# Antibody Fv variants against isopentenyldiphosphate isomerase

The target is isopentenyldiphosphate isomerase from Actinomycetes.

Target sequence: MGELVERVDEQDHVVAVVDRGEAIRERWMHRVATIVCRDGDGRILVHRRPDDVSRFPGQFNWMLGGAVDVGESYEEAAVRELAEELGVHADPRFVLKFLCDGVISPYWLGLHEVVITVPVQPDPKEVAWFDWLTEPELEEIVRRSEFVPDAREAFDRYRALGAPSHPFG

Starting Fv, with VH and VL each numbered sequentially: VH: EVQLVESGAEVKKPGSSVKVSCKASGGSFSRYDISWVRQAPGQGLEWMGRIMAALDLARYAQKFQGRVTITADESTSTAYMELSSLRSEDTAVYYCARNDPEYMGIALDYWGQGTTVTVSS VL: QSALTQPASVSGSLGQSVTISCTGTSSYNVDDYPISWYQQHPGKAPNLMIYDSTRLSGVSNRFSGSKSGNTASLTISGLQAEDEADYYCSSVTLGNRIVFGGGTKLTVL

Backbone model:
């Protein structure tokens, strides 16, 4: 049996439980929880996906995450994905949600944030490379073609929440 | 099979700089970092820094911050390490090594032959 | 000022087993990180032998790595003359930086 996801509408209300592969082929909306992982100095964990994954092989992302499971909230999915991908047990804080018109299929993206002060133990099946970048370093590289395109949209929205209001003064 | 070939031995005066090259073959240079590791005579291994060429992103050990510059040229599959303000204690063999892409860049699986740099007056 | 401490030397006779230790500090727990082991013969580059508990391809099964508490161990069984070398443990610190232990000289008697 393939992975099941909750199909949602344009207001993020659950309308059905469907196969994830079918949701992607039919372009039905589903839910994705992401986590921005910061260290004690405010740097952001950036990672590269393995070359042998089906989606965005070898590409970089400033967020971890995955599909929200049936019956799971965004926050519960963020907790689970953090544990699965980095071996970290913590409670990420919700930051923003938006409807992402992803390269593969549309989805609601729930972005969360966490500060990690313990060593990470990345799962090599999910993380092929990682480093901790300052925001200026990330800003310099996030638009490179080596980054997952959806990461750019999420980054722009994230920056808009905290962006300075004016270049003078 | 990955191979790393370093530039030849150098003799330098205190206060000058040295730039060592490391040419990679037998793999995708854009998929992994190159680290630089040195070893003074009779001493242990000391990690100096690394570069992810695909992102032009370098990291340095705190001890070398401000004196070392690590760069890469993807078109020639070559990494470079430049160490400035040389002192006699910088006399060492300088190795380049590949950060293993299968282990998140933590292990160094292929090594260059080493470049001897001698700093003397 | 390494986060990983190794004995300066160990020795063993042909055919015996030896264990080389790699101990963290109060602020660096070896159990939290993958530990790599390198062998280095005189005048040669280091050679990666073990990543965490996994031997690399072509490495003899006489070499094994383990961790217990704040100590990682490299065990070499059935000592042979060519095992005489320097051995380094290595891992990553916070901020994804690589660190080496001070190295252990193995003498085969």
């Amino acid at each position: 049996m393939g992975e099941l996801v909750e199909r949602v509408d344009e207001q993020d209300h659950v309308v059905a439980v469907v196969d994830r592969g079918e949701a992607i082929r039919e372009r039905w909306m589903h839910r994705v929880a992401t986590i921005v992982c910061r260290d004690g100095d405010g740097r952001i964990l950036v990672h590269r996906r393995p070359d042998d994954v089906s989606r965005f092989p070898g590409q970089f992302n400033w967020m971890l995450g995955g599909a929200v499971d049936v019956g799971e909230s965004y926050e519960e999915a963020a907790v689970r994905e953090l544990a699965e991908e980095l071996g970290v047990h913590a409670d990420p804080r919700f930051v923003l949600k938006f409807l992402c018109d992803g390269v593969i299929s549309p989805y609601w993206l729930g972005l969360h944030e966490v500060v990690i002060t313990v060593p990470v133990q990345p799962d090599p099946k999910e993380v092929a490379w990682f480093d901790w970048l300052t925001e200026p370093e990330l800003e310099e590289i996030v638009r490179r073609s080596e980054f997952v395109p959806d990461a750019r949209e999420a980054f722009d929205r994230y920056r808009a929440l905290g962006a300075p209001s004016h270049p003078f003064g | 099979e990955v191979q790393l070939v370093e530039s030849g031995a150098e003799v330098k005066k205190p206060g000058s700089s040295v730039k060592v090259s490391c040419k990679a073959s037998g793999g995708s240079f854009s998929r992994y970092d190159i680290s630089w590791v040195r070893q003074a005579p009779g001493q242990g291994l000391e990690w100096m820094g690394r570069i992810m060429a695909a992102l032009d992103l370098a990291r340095y050990a705190q001890k070398f911050q401000g004196r070392v510059t690590i760069t890469a040229d993807e078109s020639t599959s070559t990494a470079y390490m430049e160490l400035s303000s040389l002192r006699s204690e910088d006399t060492a063999v300088y190795y380049c090594a590949r950060n293993d892409p299968e282990y998140m860049g933590i292990a160094l699986d292929y090594w260059g032959q080493g470049t001897t740099v001698t700093v003397s007056s | 000022q390494s986060a990983l401490t190794q004995p300066a030397s160990v020795s063993g006779s042909l055919g015996q087993s030896v264990t080389i230790s790699c101990t963290g500090t109060s602020s660096y727990n070896v159990d939290d990180y993958p530990i790599s082991w390198y062998q280095q013969h005189p005048g040669k580059a280091p050679n990666l032998m073990i990543y965490d508990s996994t031997r690399l391809s072509g490495v003899s099964n006489r070499f094994s790595g383990s961790k217990s508490g704040n100590t990682a161990s490299l065990t070499i069984s059935g000592l042979q003359a060519e095992d005489e070398a320097d051995y380094y443990c290595s891992s990553v610190t916070l901020g994804n930086r690589i660190v080496f232990g001070g190295g252990t000289k193995l003498t085969v008697l």

All structures and binding outcomes here are computational predictions, and none has been measured.

## 1. VL N96→L

VL N96, in CDR-L3, hydrogen-bonds to the backbone of target F130. The predicted effect of leucine here is neutral for binding, so the starting design remains the incumbent.

Leucine cannot make that bond and instead rests against target F130 and D131, while VH R50 gains a salt bridge to target D131. The gains may simply offset the loss.

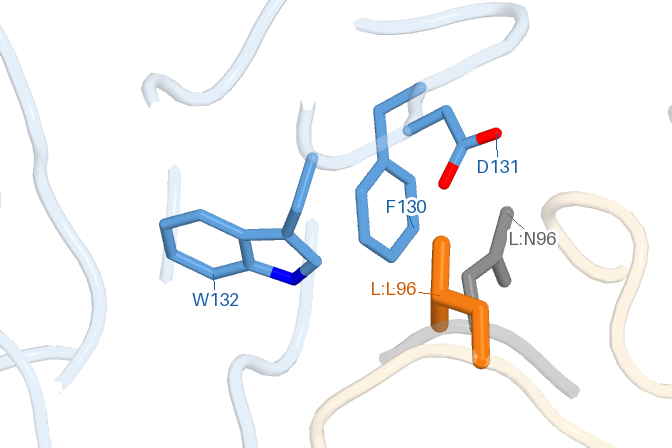
VL N96→L beside target F130, D131 and W132, with the old side chain gray, the new one orange and target residues blue. Here and below, any dashes link polar atoms that lie close in one sampled model; the discussion ignores those that don't recur across predictions.

## 2. VL L94→V

VL L94, also in CDR-L3, grazes target V118 and P119. According to the prediction, the valine variant binds about as well as the incumbent, which is retained.

The shorter side chain has no stable contact with the target. Elsewhere, VH M104 reaches target F130, and VH E74 approaches the like-charged target E146. The leucine probably contributes little in this background.

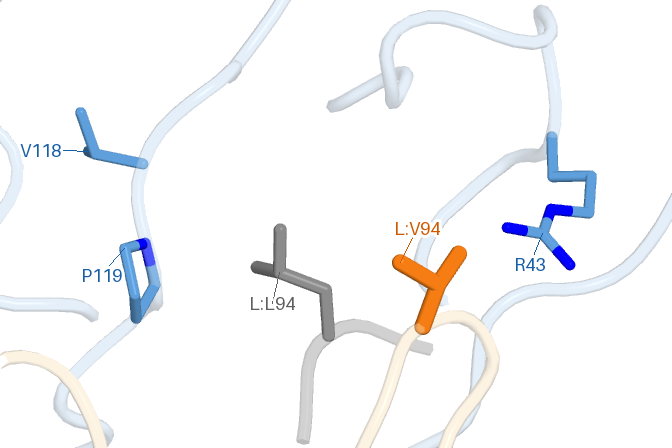
VL L94→V with target R43, V118 and P119.

## 3. VL L94→I

Isoleucine replaces the same leucine at the edge of target V118 and P119. In the model, this variant seems to bind about as strongly as the incumbent, and leucine stays.

Isoleucine also makes no lasting contact. VL D32 loses its packing against target P119, and VH E74 again nears target E146. Both β-branched residues appear tolerated, perhaps because the position is peripheral.

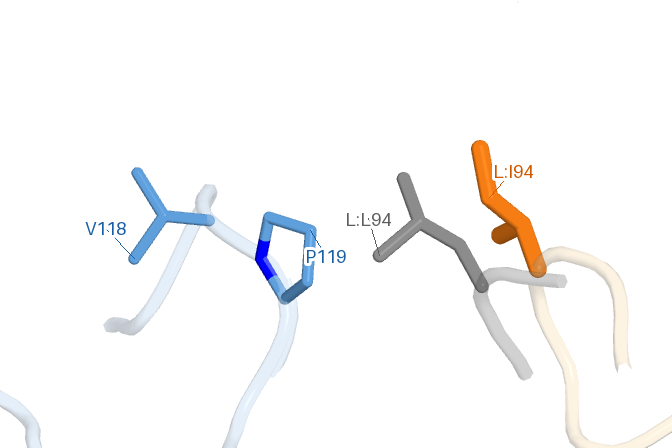
VL L94→I with target V118 and P119.

## 4. VH M104→E

VH M104, in CDR-H3, lies against target P122, V127 and A128 and is changed to glutamate. The computed outcome for binding is a large decline, and the variant is dropped.

Glutamate keeps only the contact with target P122. A likely cost is stripping water from a carboxylate beside a nonpolar patch that offers no compensating charge.

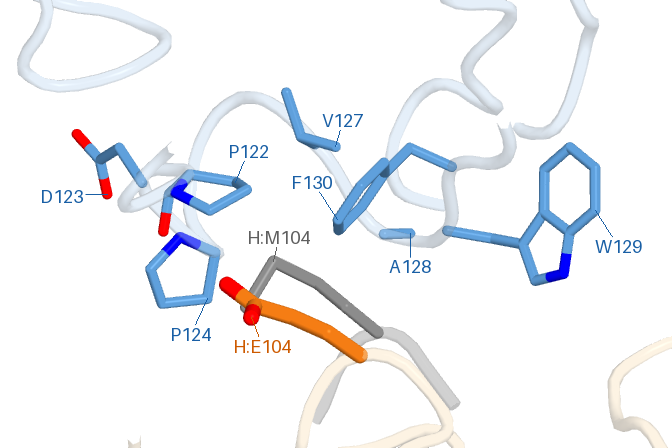
VH M104→E among target residues including P122, V127, A128 and F130.

## 5. VH A54→W

VH A54, in CDR-H2, hydrogen-bonds through its backbone to target R144. The predicted effect of tryptophan is unfavorable for binding, so alanine is kept.

Tryptophan preserves that bond, packs against target F60, R144 and E146, and hydrogen-bonds to E146. VL N96 also gains a bond to target D131. However, VH L57 shifts from target W129 to E137, and VH M104 loses target V127 and A128. The bulky ring may win local contacts at the expense of the overall fit.

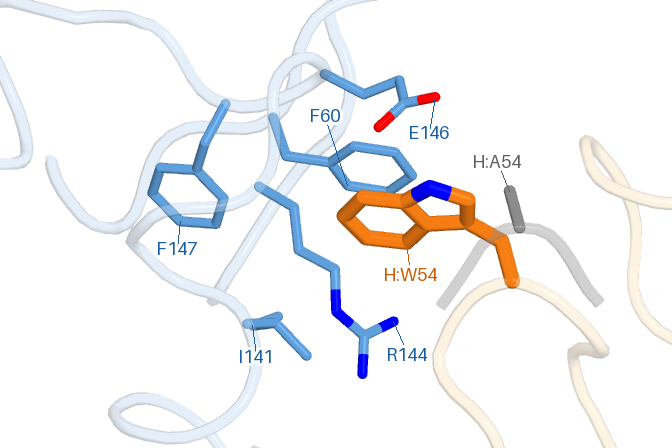
VH A54→W with target F60, I141, R144, E146 and F147.

## 6. VH M104→A

Alanine truncates the methionine that contacts target P122, V127 and A128. According to the prediction, this variant binds better than the incumbent, and it takes over.

VH A104 touches target P122 and F130, VH I106 now packs against F130, and VH R50 forms a salt bridge with target D131. Given the glutamate result, a small, uncharged side chain plausibly lets the loop settle against the target strand without a desolvation penalty.

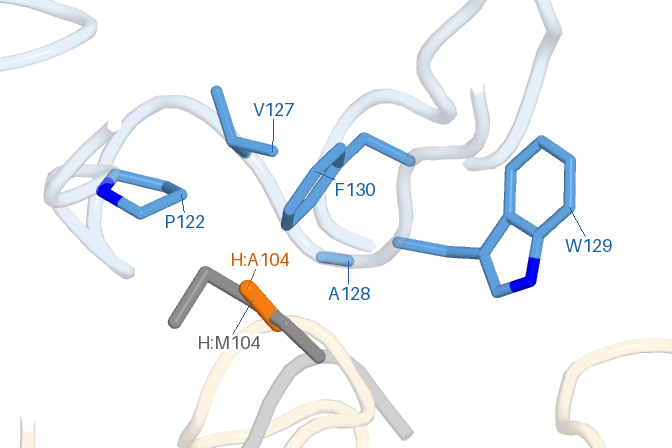
VH M104→A with target P122, V127, A128, W129 and F130.

## 7. VH E102→Y

VH E102, in CDR-H3, only brushes target P124. The tyrosine variant seems, by computation, to bind less strongly than the incumbent and is set aside.

Tyrosine's contact with target P124 is just as faint. VH Y103 gains packing on that proline, and VH A104 gains a main-chain hydrogen bond with target A128. These contacts do not explain the decline.

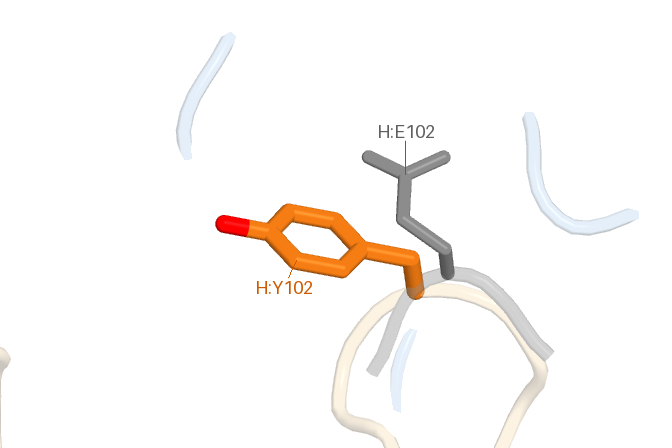
VH E102→Y, with no target residue near enough to draw.

## 8. VH D33→F

VH D33, in CDR-H1, hydrogen-bonds to target W129 and is changed to phenylalanine. The outcome is a steep fall in predicted binding, and the incumbent stands.

The variant cannot be placed reliably on the target, so its contacts are unknown. One possibility is that there is no room for an aromatic ring beside target W129.

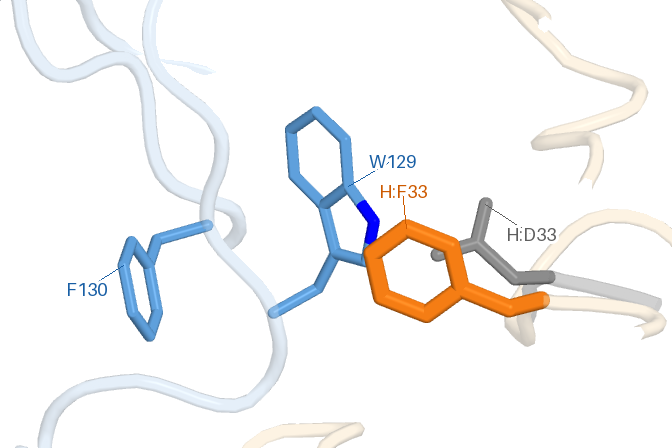
VH D33→F with target W129 and F130.

## 9. VL D32→Y

VL D32, in CDR-L1, sits against target P119 in the incumbent. The modelled effect of tyrosine is unfavorable for binding, so aspartate stays.

Tyrosine still meets target P119, its backbone hydrogen-bonds to target Q121, and VH R31 gains packing against target R48. Nothing in these contacts accounts for the loss, although the larger ring finds no new packing partner.

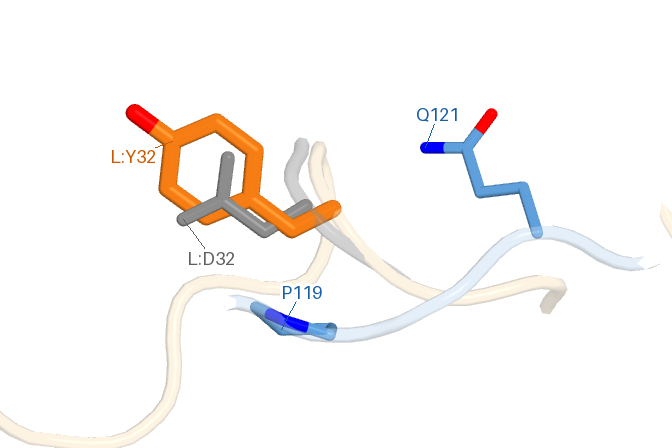
VL D32→Y with target P119 and Q121.

## 10. VH R59→Y

VH R59, in CDR-H2, packs against target D131, forms salt bridges with target D131 and E137, and hydrogen-bonds to the backbone of target W132. The prediction has the tyrosine variant binding far worse than the incumbent, and it is discarded.

No trustworthy model of the complex emerges. Tyrosine lacks the positive charge that pairs arginine with these acidic residues, which suggests that the substitution removes an anchor.

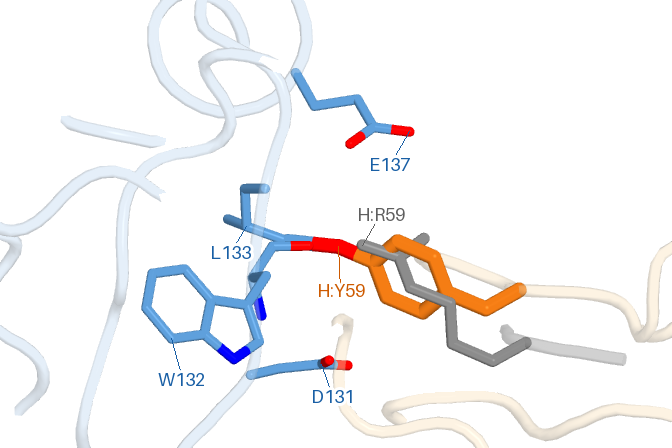
VH R59→Y with target D131, W132, L133 and E137.

## 11. VH D100→S

VH D100, in CDR-H3, has no persistent contact with the target. It seems from the model that the serine variant binds more strongly, and it becomes the incumbent, carrying VH A104 with it.

Serine makes no steady contact either, so the cause is not visible at the interface. Removing a negative charge may alter the loop's conformation or ease repulsion from an acidic target.

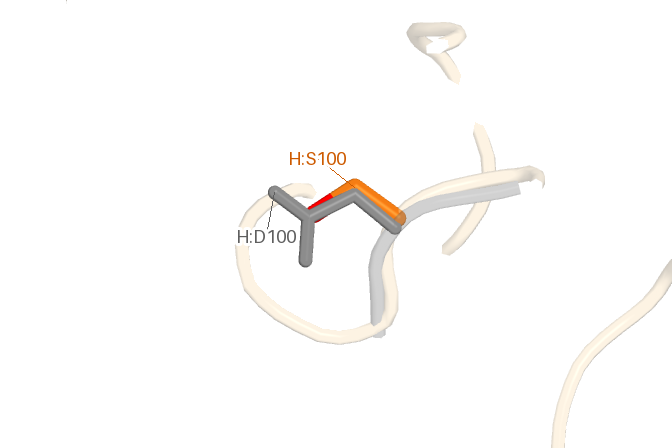
VH D100→S, with no target residue within drawing range.

## 12. VH D33→A

VH D33, the hydrogen-bond partner of target W129, is now changed to alanine. The computed outcome for binding is an improvement, and the substitution joins VH S100 and A104 in the incumbent.

Alanine only skims target W129, while VH G105 gains a main-chain hydrogen bond with target A128. The aspartate's bond thus appears dispensable, which points to bulk as phenylalanine's problem. A small, neutral residue may let CDR-H3 draw closer to the target strand.

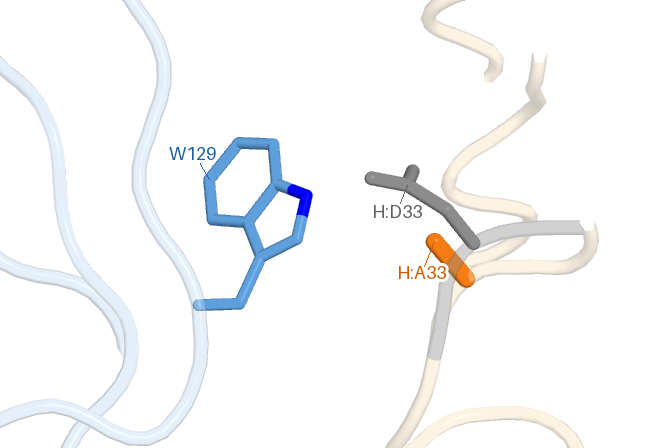
VH D33→A with target W129.

## 13. VL Y33→H

VL Y33, in CDR-L1, rests on target P119. The predicted effect of histidine is neutral for binding, and tyrosine is retained.

Histidine holds the same contact, and the backbone of VL L94 gains a hydrogen bond to target W132. Either flat ring probably offers the proline an adequate surface.

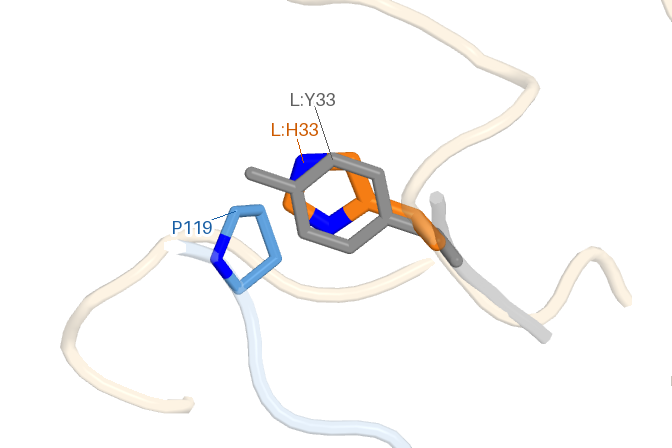
VL Y33→H with target P119.

## 14. VL D32→N

In the current incumbent, VL D32 touches target P119 and hydrogen-bonds through its backbone to target Q121. According to the prediction, the asparagine variant binds much like the incumbent, which is unchanged.

Asparagine preserves these interactions. With tyrosine faring worse, size appears to matter more here than charge.

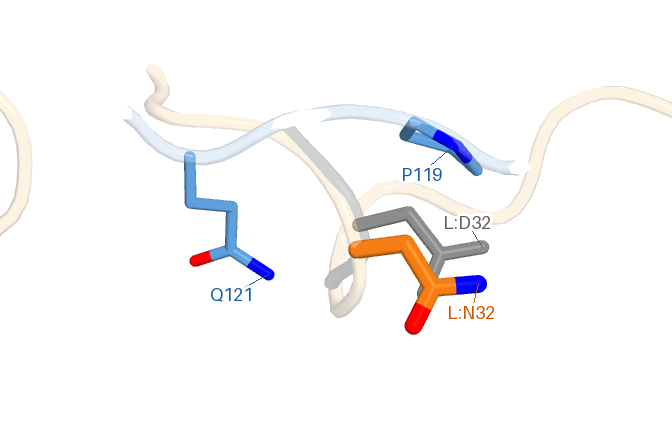
VL D32→N with target P119 and Q121.

## The final design and what the target wants

The best design of the series combines VH D33→A, D100→S and M104→A. It is predicted to bind far better than the start, and its interface is modelled with confidence.

Final Fv: VH: EVQLVESGAEVKKPGSSVKVSCKASGGSFSRYAISWVRQAPGQGLEWMGRIMAALDLARYAQKFQGRVTITADESTSTAYMELSSLRSEDTAVYYCARNSPEYAGIALDYWGQGTTVTVSS VL: QSALTQPASVSGSLGQSVTISCTGTSSYNVDDYPISWYQQHPGKAPNLMIYDSTRLSGVSNRFSGSKSGNTASLTISGLQAEDEADYYCSSVTLGNRIVFGGGTKLTVL

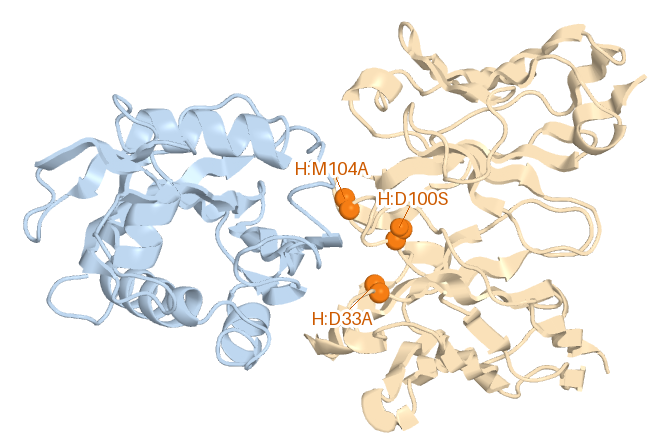
The final complex, with the target pale blue, the binder pale orange and the side chains from VH D33→A, D100→S and M104→A as orange spheres.

The predictions favor a binder centered on the target strand from A128 to L133. CDR-H2 supplies positive charge: VH R59 pairs with target D131 and E137, and VH R50 with D131. It also supplies nonpolar side chains, with VH M52, L55 and L57 covering target W129 and nearby F60, L133 and I141, although no variant tests these positions.

Small, uncharged residues are favored at VH 33, 100 and 104. With them in place, VH A104 meets target P122, the VH G105 backbone bonds to target A128, and VH I106 lies against target F130. VL is more permissive, accepting aspartate or asparagine at 32, tyrosine or histidine at 33, leucine, valine or isoleucine at 94, and asparagine or leucine at 96.

The predictions disfavor glutamate at VH 104, tyrosine in place of VH R59, and the large aromatics tried at VH 33, 54 and 102 and at VL 32. Added contacts alone are a poor guide, since several variants gain them and still lose predicted binding.